Engineer: The surface our binder covers is a set of helices and acidic loops on a DNA-binding protein from Verrucomicrobiota.

The target, possibly a single domain, is: MSPECVIVDANIAFKCLIRGRGDLRERFGPGGYPQLFTPQFLFVELFKHKDRLVLSSSLPEAELLAGLHTLLNQLTFVHEADIPMGTWMEAYRLCKGVDENDTPYVALTLHLAGRFWTEDDELKTGLRARGFDRFFAP

The starting antibody Fv is: VH: EVQLLESGGGLVQPGGSLRLSCAASGFTIRNYDNSWVRQAPGKGLEWVSAIKYINDNPYYADSVKGRFTISRDNSKNTLYLQMNSLRDEDTAVYYCAKERERGFSTLRVDWGQGTLVTVSS VL: DIQMTQSPSSLSASVGDRVTITCQASQDVSSYLNWYQQRPGKAPKLLIFEASRLQTGVPSRFSGSGSGTDFTFTISSLQPEDIATYYCQQTLGNPRTFGQGTKLEIK

Here is the predicted structure of the unmutated complex.
Amino acid sequence: MSPECVIVDANIAFKCLIRGRGDLRERFGPGGYPQLFTPQFLFVELFKHKDRLVLSSSLPEAELLAGLHTLLNQLTFVHEADIPMGTWMEAYRLCKGVDENDTPYVALTLHLAGRFWTEDDELKTGLRARGFDRFFAP
Amino acid sequence: EVQLLESGGGLVQPGGSLRLSCAASGFTIRNYDNSWVRQAPGKGLEWVSAIKYINDNPYYADSVKGRFTISRDNSKNTLYLQMNSLRDEDTAVYYCAKERERGFSTLRVDWGQGTLVTVSS
Amino acid sequence: DIQMTQSPSSLSASVGDRVTITCQASQDVSSYLNWYQQRPGKAPKLLIFEASRLQTGVPSRFSGSGSGTDFTFTISSLQPEDIATYYCQQTLGNPRTFGQGTKLEIK
């Protein structure tokens, strides 16, 4: 089977860090793993909220840092400048009125012709209503 | 459309038990933070309990620890608050709330209309 | 637990007035601070998150500022529909404690 390009949203990454020790591949069964992508903006979100991340984790600091290393090595980070302006404009049109903060993730999904991995039902419903239905279900 | 409907409130004697329910529609309950917030008559808001999307852990205010248990039933898309050893000071309107967060930033909070619990002999 | 102290506990103001409510945390909560409006008989409504960010659909006359321990909520020009009790809430840690509230009345 051809590997899928899967775009990982911030909440999936953060949840995996806290509960899965950073190993996103634990969400997949035997038989292969998709290639996992995220915009570089994920780094900004990680470090902006580091205090809440630490307080949400019961892991020792060393384990949390090891999990972060694992997570970062599993993701292919895409520079936002590599996404064409037309793709950014379409992603913004889709996300405006739903959640503008998801624009980088939707733009990367469109750019890579991939599938967006999110557990946010309101976001999925809103994007589907606007014609975006490229979601990933593990 | 997101909706939260609380039920199960009523009059109960001190030391009694009551289970509150919050039926959710328009979203999958385990994909968000879910919480209970109460408000005694004429008083302010008091955070009571939550169960978090990010770690699936329950959390409690000190005033209710050991007496209250938060849980959710994903098959019924319903949040619960089991309240035991009730006291007069537990008299309040109990709201359930759903928080949508992104990278730990609160983006939206949806509230039910509340259910009244009265603890009195 | 992080204690949140709101000031004042109540106030009266005229339509068009600038209204200021403060909130002090017992420890540094960074910018993890929400402001809620609760109209009589209604559930609370989120107005401001992350200390200063306005929720979608909230009028621009509402604003928030501060970080760390000292936070301010402002209504730049009070309107009749702003009659409510206002609450701050820290969202850094659990329990996510509320301030005691500020009851706002129109003269």

How do we judge an edit?

Analyst: Each candidate is compared with the baseline, the best design so far. All structures and outcomes are computed, and none is confirmed by experiment. Binder residues carry HC or LC for heavy or light chain, and unlabelled residues are the target's. Numbering runs sequentially along each chain.

Engineer: What does HC tyrosine 53 to glycine do in CDR-H2?

Analyst: It is predicted to impair binding. The tyrosine rests against Asn11, Lys15 and Glu119 and hydrogen-bonds to Glu119. Glycine offers only a backbone hydrogen bond to Arg19, apparently too little to replace the ring.

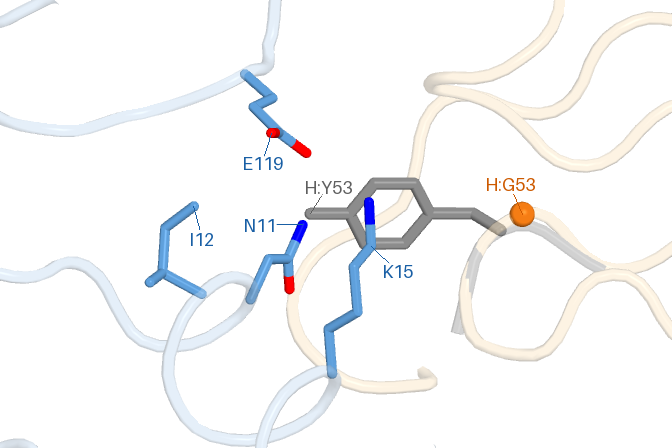
HC tyrosine 53 to glycine, with the old side chain gray, the new residue orange, and target Asn11, Ile12, Lys15 and Glu119 blue. These views use one predicted model apiece and draw its polar contacts as dashes; the discussion ignores those that don't recur across predictions.

Engineer: And next door, HC isoleucine 54 to phenylalanine?

Analyst: Predicted affinity rises, and this becomes the baseline. Phenylalanine keeps isoleucine's contacts with Phe14, Lys15 and Ile18 and also reaches Asn11, so the broader side chain may cover this helical patch more fully.

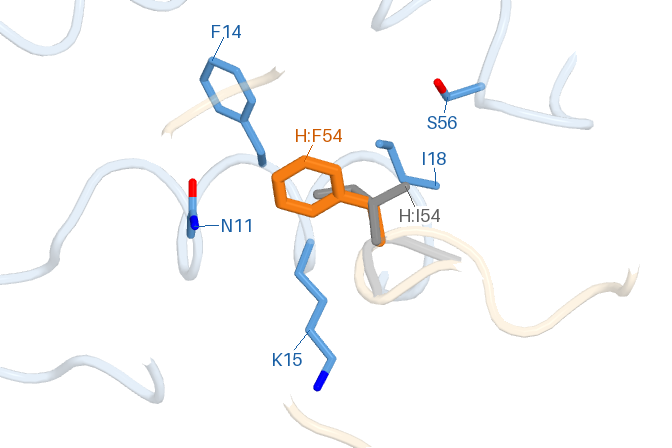
HC isoleucine 54 to phenylalanine, beside target Asn11, Phe14, Lys15 and Ile18.

Engineer: What about HC phenylalanine 54 to leucine?

Analyst: Predicted affinity holds about level. Leucine loses Asn11 but still meets Phe14, Lys15 and Ile18, while HC Arg102 gains a salt bridge to Asp99. An aromatic ring seems optional here, though the baseline keeps phenylalanine.

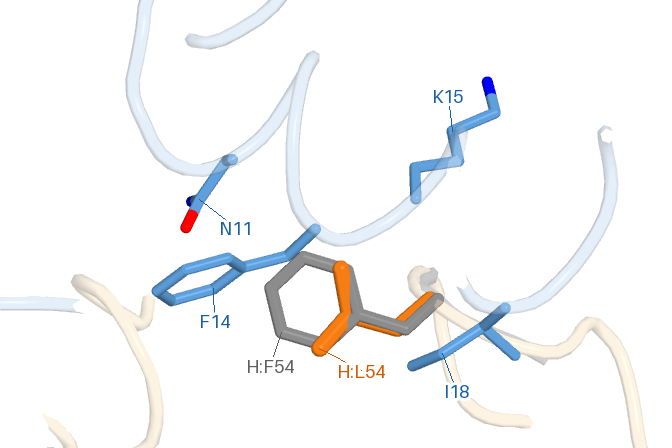
HC phenylalanine 54 to leucine, beside target Asn11, Phe14, Lys15 and Ile18.

Engineer: In CDR-H3, how does HC phenylalanine 104 to leucine fare?

Analyst: This edit is predicted to diminish binding. The ring nestles among Phe14, Ile18, His49, Arg52, Leu53 and Ser56. Leucine preserves the backbone hydrogen bond to Arg52 but misses Ile18 and Ser56, suggesting that it underfills the pocket.

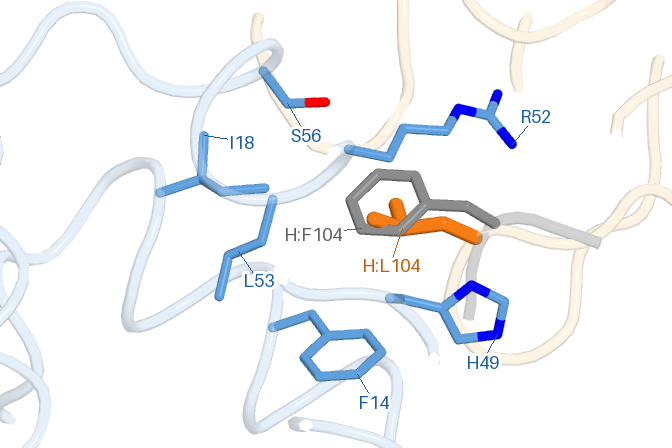
HC phenylalanine 104 to leucine, among target Phe14, Ile18, His49, Arg52, Leu53 and Ser56.

Engineer: And LC glutamine 55 to glutamate, in CDR-L2?

Analyst: Predicted binding is essentially unchanged, so the baseline stands. Neither residue makes lasting contact with the target, which probably leaves the added charge without a partner.

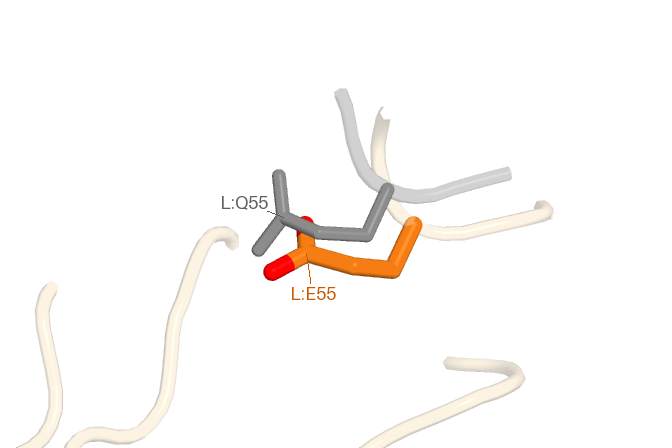
LC glutamine 55 to glutamate, with no target residue near enough to show.

Engineer: What happens with HC tyrosine 53 to leucine?

Analyst: Predicted affinity falls. Like glycine, leucine trades the contacts with Asn11, Lys15 and Glu119 for a backbone hydrogen bond to Arg19. HC Asn55 and HC Phe104 also lose touch with Ile18. Hydrophobic bulk alone seems insufficient here.

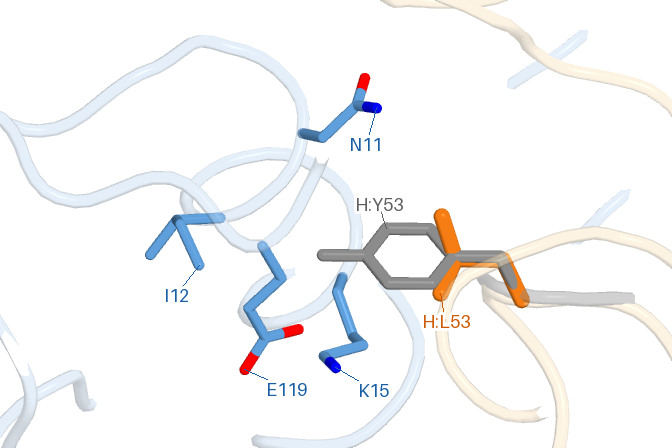
HC tyrosine 53 to leucine, near target Asn11, Ile12, Lys15 and Glu119.

Engineer: How about HC arginine 108 to asparagine, in CDR-H3?

Analyst: It is predicted to impair binding severely. Arginine forms a salt bridge with Glu122, and with asparagine the antibody has no reliable placement on the target. A short, neutral side chain presumably cannot replace that charge pairing.

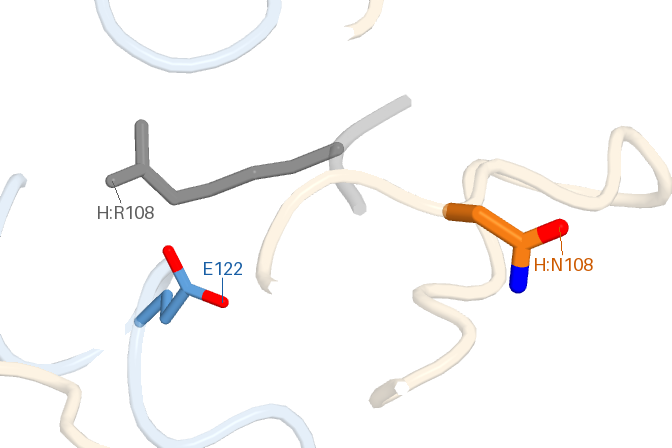
HC arginine 108 to asparagine, overlaid on the baseline's pose by target Glu122.

Engineer: What does LC tyrosine 32 to leucine do in CDR-L1?

Analyst: Predicted affinity hardly moves, and the edit is not kept. Leucine stays against Arg52 but gives up tyrosine's packing and hydrogen bond with His49, which suggests those contribute little.

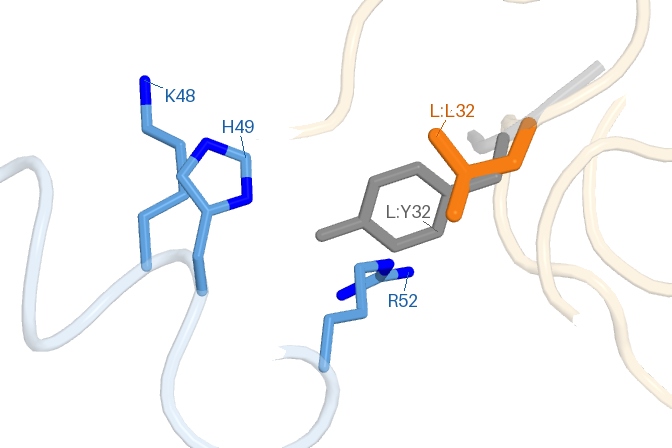
LC tyrosine 32 to leucine, near target Lys48, His49 and Arg52.

Engineer: And on the other chain, HC tyrosine 32 to histidine, in CDR-H1?

Analyst: That is predicted to diminish binding. Tyrosine lies against Asp120 and Asp121, hydrogen-bonding to Asp120 and to the backbone of Asp121 and Glu122. Histidine bonds only to Asp121, and HC Thr28 loses a hydrogen bond to that residue. The smaller ring probably cannot span this acidic stretch.

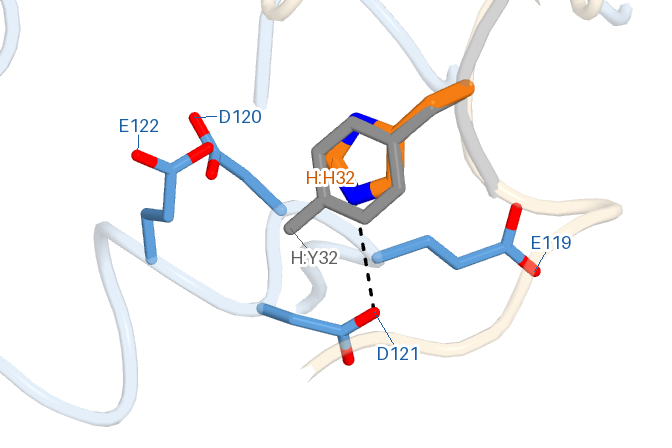
HC tyrosine 32 to histidine, alongside target Glu119, Asp120, Asp121 and Glu122.

Engineer: What about LC tyrosine 32 to phenylalanine?

Analyst: Predicted binding stays much the same, as with leucine, and the baseline keeps tyrosine. Contact with Arg52 persists while His49 is released, again implying that the hydroxyl is dispensable.

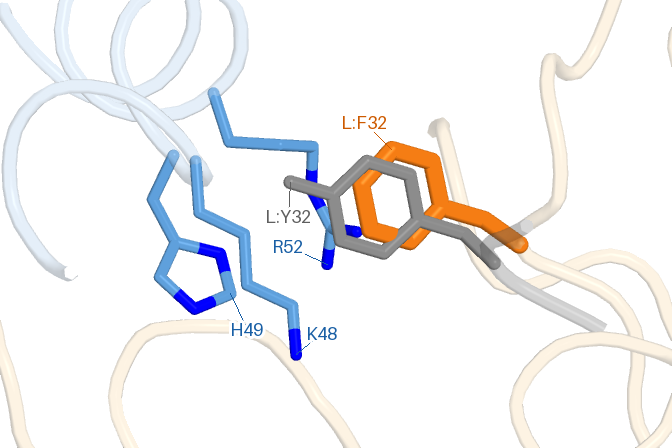
LC tyrosine 32 to phenylalanine, near target Lys48, His49 and Arg52.

Engineer: How does HC arginine 108 to methionine come out?

Analyst: Predicted affinity falls sharply. Methionine is long and flexible but cannot form the salt bridge to Glu122, and the candidate has no dependable modelled arrangement. Taken with asparagine, this points to a need for arginine's charged tip.

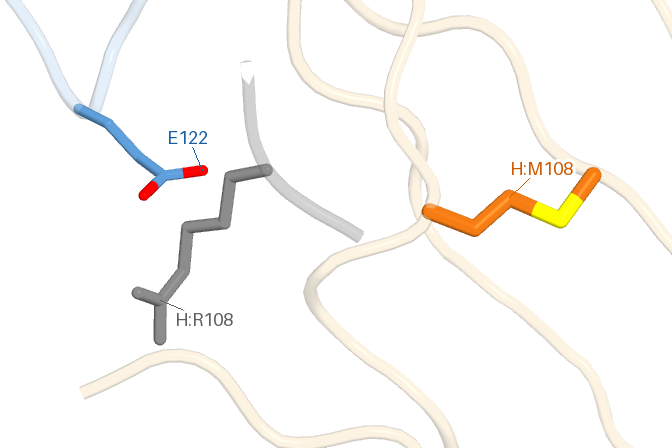
HC arginine 108 to methionine, overlaid on the baseline's pose by target Glu122.

Engineer: And HC phenylalanine 104 to serine?

Analyst: This is predicted to diminish binding greatly. No trustworthy complex emerges, so the new contacts are unknown. A small polar side chain would likely leave the hydrophobic space by Phe14, Ile18 and Leu53 empty.

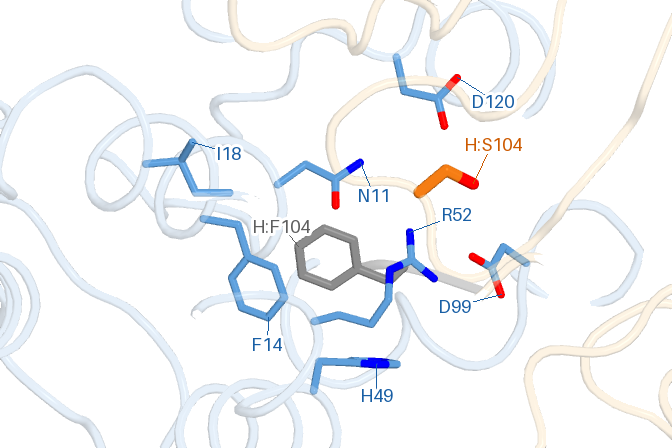
HC phenylalanine 104 to serine, overlaid on the baseline's pose with target residues including Phe14, Ile18, His49 and Arg52.

Engineer: What does the neighbouring edit, HC glycine 103 to leucine, do?

Analyst: It is predicted to boost binding, and it joins HC Phe54 in the baseline. Glycine supplies just a backbone hydrogen bond to Asn11. Leucine retains that and adds packing against Ala10, Phe14, Glu45 and His49. Filling this space apparently outweighs the contacts that HC Arg102 loses with Asp102 and Tyr105, and HC Asn55 with Ile18.

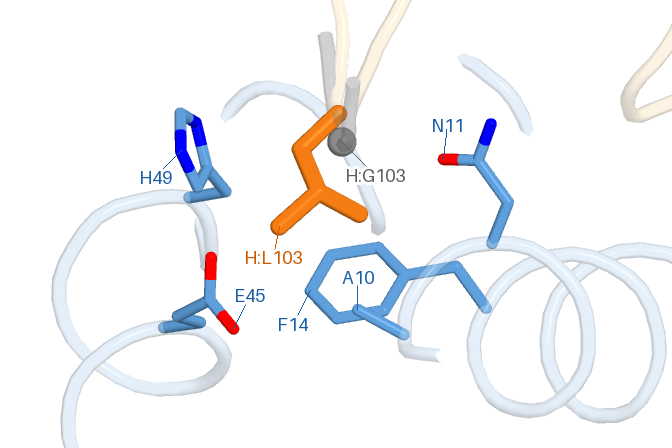
HC glycine 103 to leucine, among target Ala10, Asn11, Phe14, Glu45 and His49.

Engineer: How about HC aspartate 56 to glutamate, in CDR-H2?

Analyst: Predicted affinity is about the same, so aspartate stays. It only grazes Arg19, whereas the longer glutamate lies against it and forms a salt bridge. The contacts do not explain why this brings no gain.

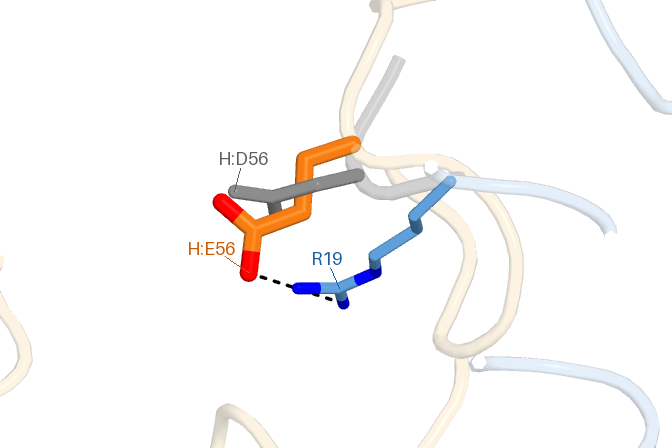
HC aspartate 56 to glutamate, beside target Arg19.

Engineer: And HC phenylalanine 104 to asparagine?

Analyst: Predicted affinity falls steeply. The ring's contacts with Phe14, Ile18, His49, Arg52 and Leu53 vanish, and asparagine finds no consistent partner. A polar amide seems poorly suited to this pocket.

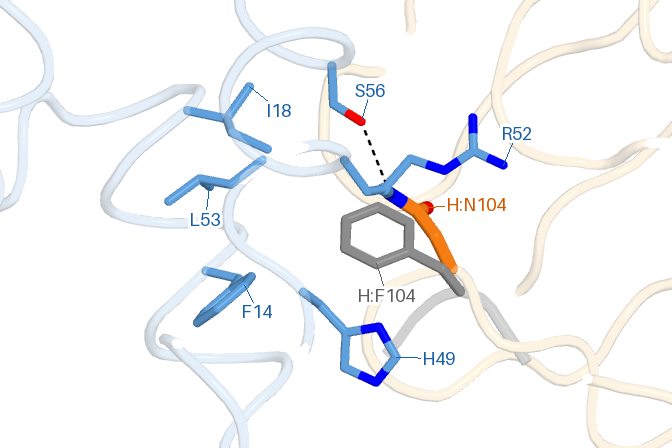
HC phenylalanine 104 to asparagine, among target Phe14, Ile18, His49, Arg52, Leu53 and Ser56.

Engineer: With HC Leu103 present, what does HC phenylalanine 54 to leucine do?

Analyst: Again there is little change in predicted binding, and phenylalanine remains. Leucine keeps Phe14, Lys15 and Ile18, loses Asn11 and adds a backbone hydrogen bond to Arg19. Either side chain appears to cover the patch adequately.

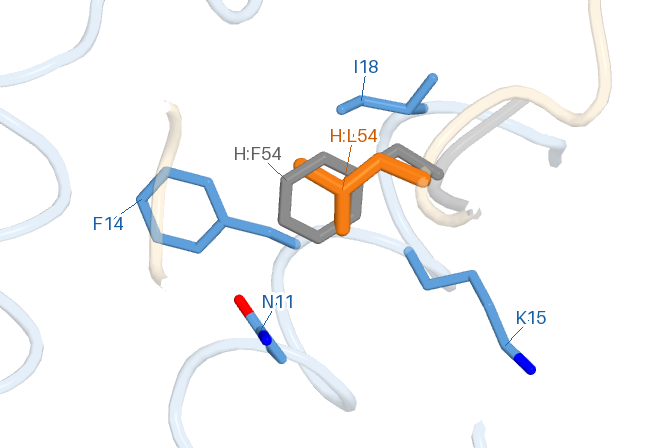
HC phenylalanine 54 to leucine, near target Asn11, Phe14, Lys15 and Ile18.

Engineer: What about HC tyrosine 53 to asparagine?

Analyst: It is predicted to impair binding badly. Asparagine merely brushes Lys15 and Arg19, losing tyrosine's packing and its hydrogen bond to Glu119, and HC Tyr32 no longer rests on Asp120. Together with glycine and leucine, this suggests the position needs a large ring with a polar tip.

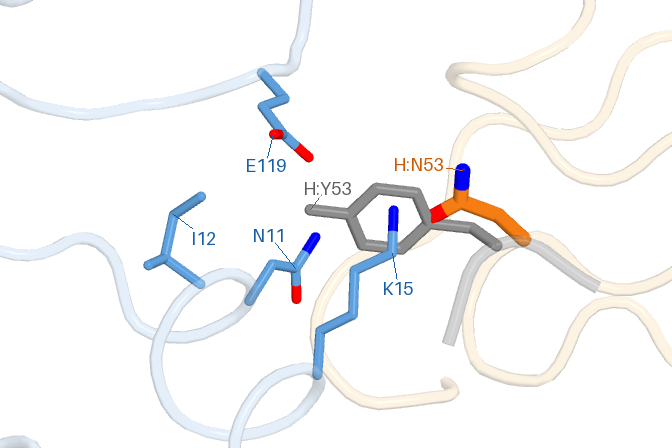
HC tyrosine 53 to asparagine, near target Asn11, Ile12, Lys15 and Glu119.

Engineer: Which design comes out best overall?

Analyst: The one combining HC isoleucine 54 to phenylalanine with HC glycine 103 to leucine. Together they are predicted to improve binding greatly over the start, with a confidently modelled interface.

Its sequence is: VH: EVQLLESGGGLVQPGGSLRLSCAASGFTIRNYDNSWVRQAPGKGLEWVSAIKYFNDNPYYADSVKGRFTISRDNSKNTLYLQMNSLRDEDTAVYYCAKERERLFSTLRVDWGQGTLVTVSS VL: DIQMTQSPSSLSASVGDRVTITCQASQDVSSYLNWYQQRPGKAPKLLIFEASRLQTGVPSRFSGSGSGTDFTFTISSLQPEDIATYYCQQTLGNPRTFGQGTKLEIK

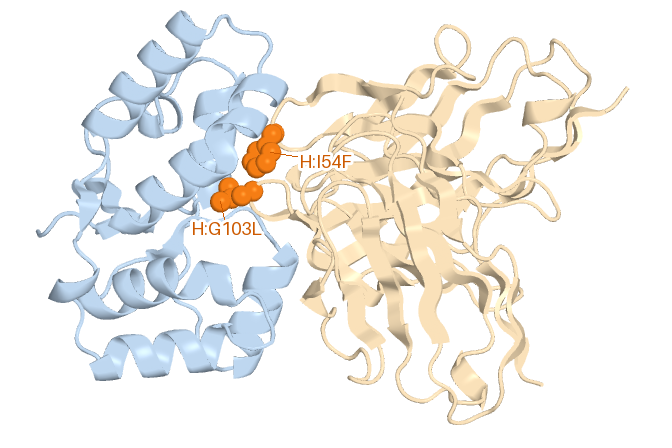
The whole final complex, with the target pale blue, the binder pale orange, and HC Phe54 and HC Leu103 as orange spheres.

Engineer: So what does this target want from a binder?

Analyst: The predictions favor hydrophobic side chains gathered around Phe14: phenylalanine at HC 104, leucine at HC 103, and phenylalanine or leucine at HC 54. Along the acidic stretch from Glu119 to Glu122, they favor tyrosines at HC 32 and HC 53, which both pack and hydrogen-bond, and arginine at HC 108. HC Lys98, HC Arg100 and HC Arg102 also form salt bridges with the target, though no candidate tests them.

They argue against shrinking those tyrosines, removing the charge at HC 108, or putting a smaller residue, especially a polar one, at HC 104. The edits at LC 32, LC 55 and HC 56 are tolerated but bring no predicted gain, even when one adds a salt bridge.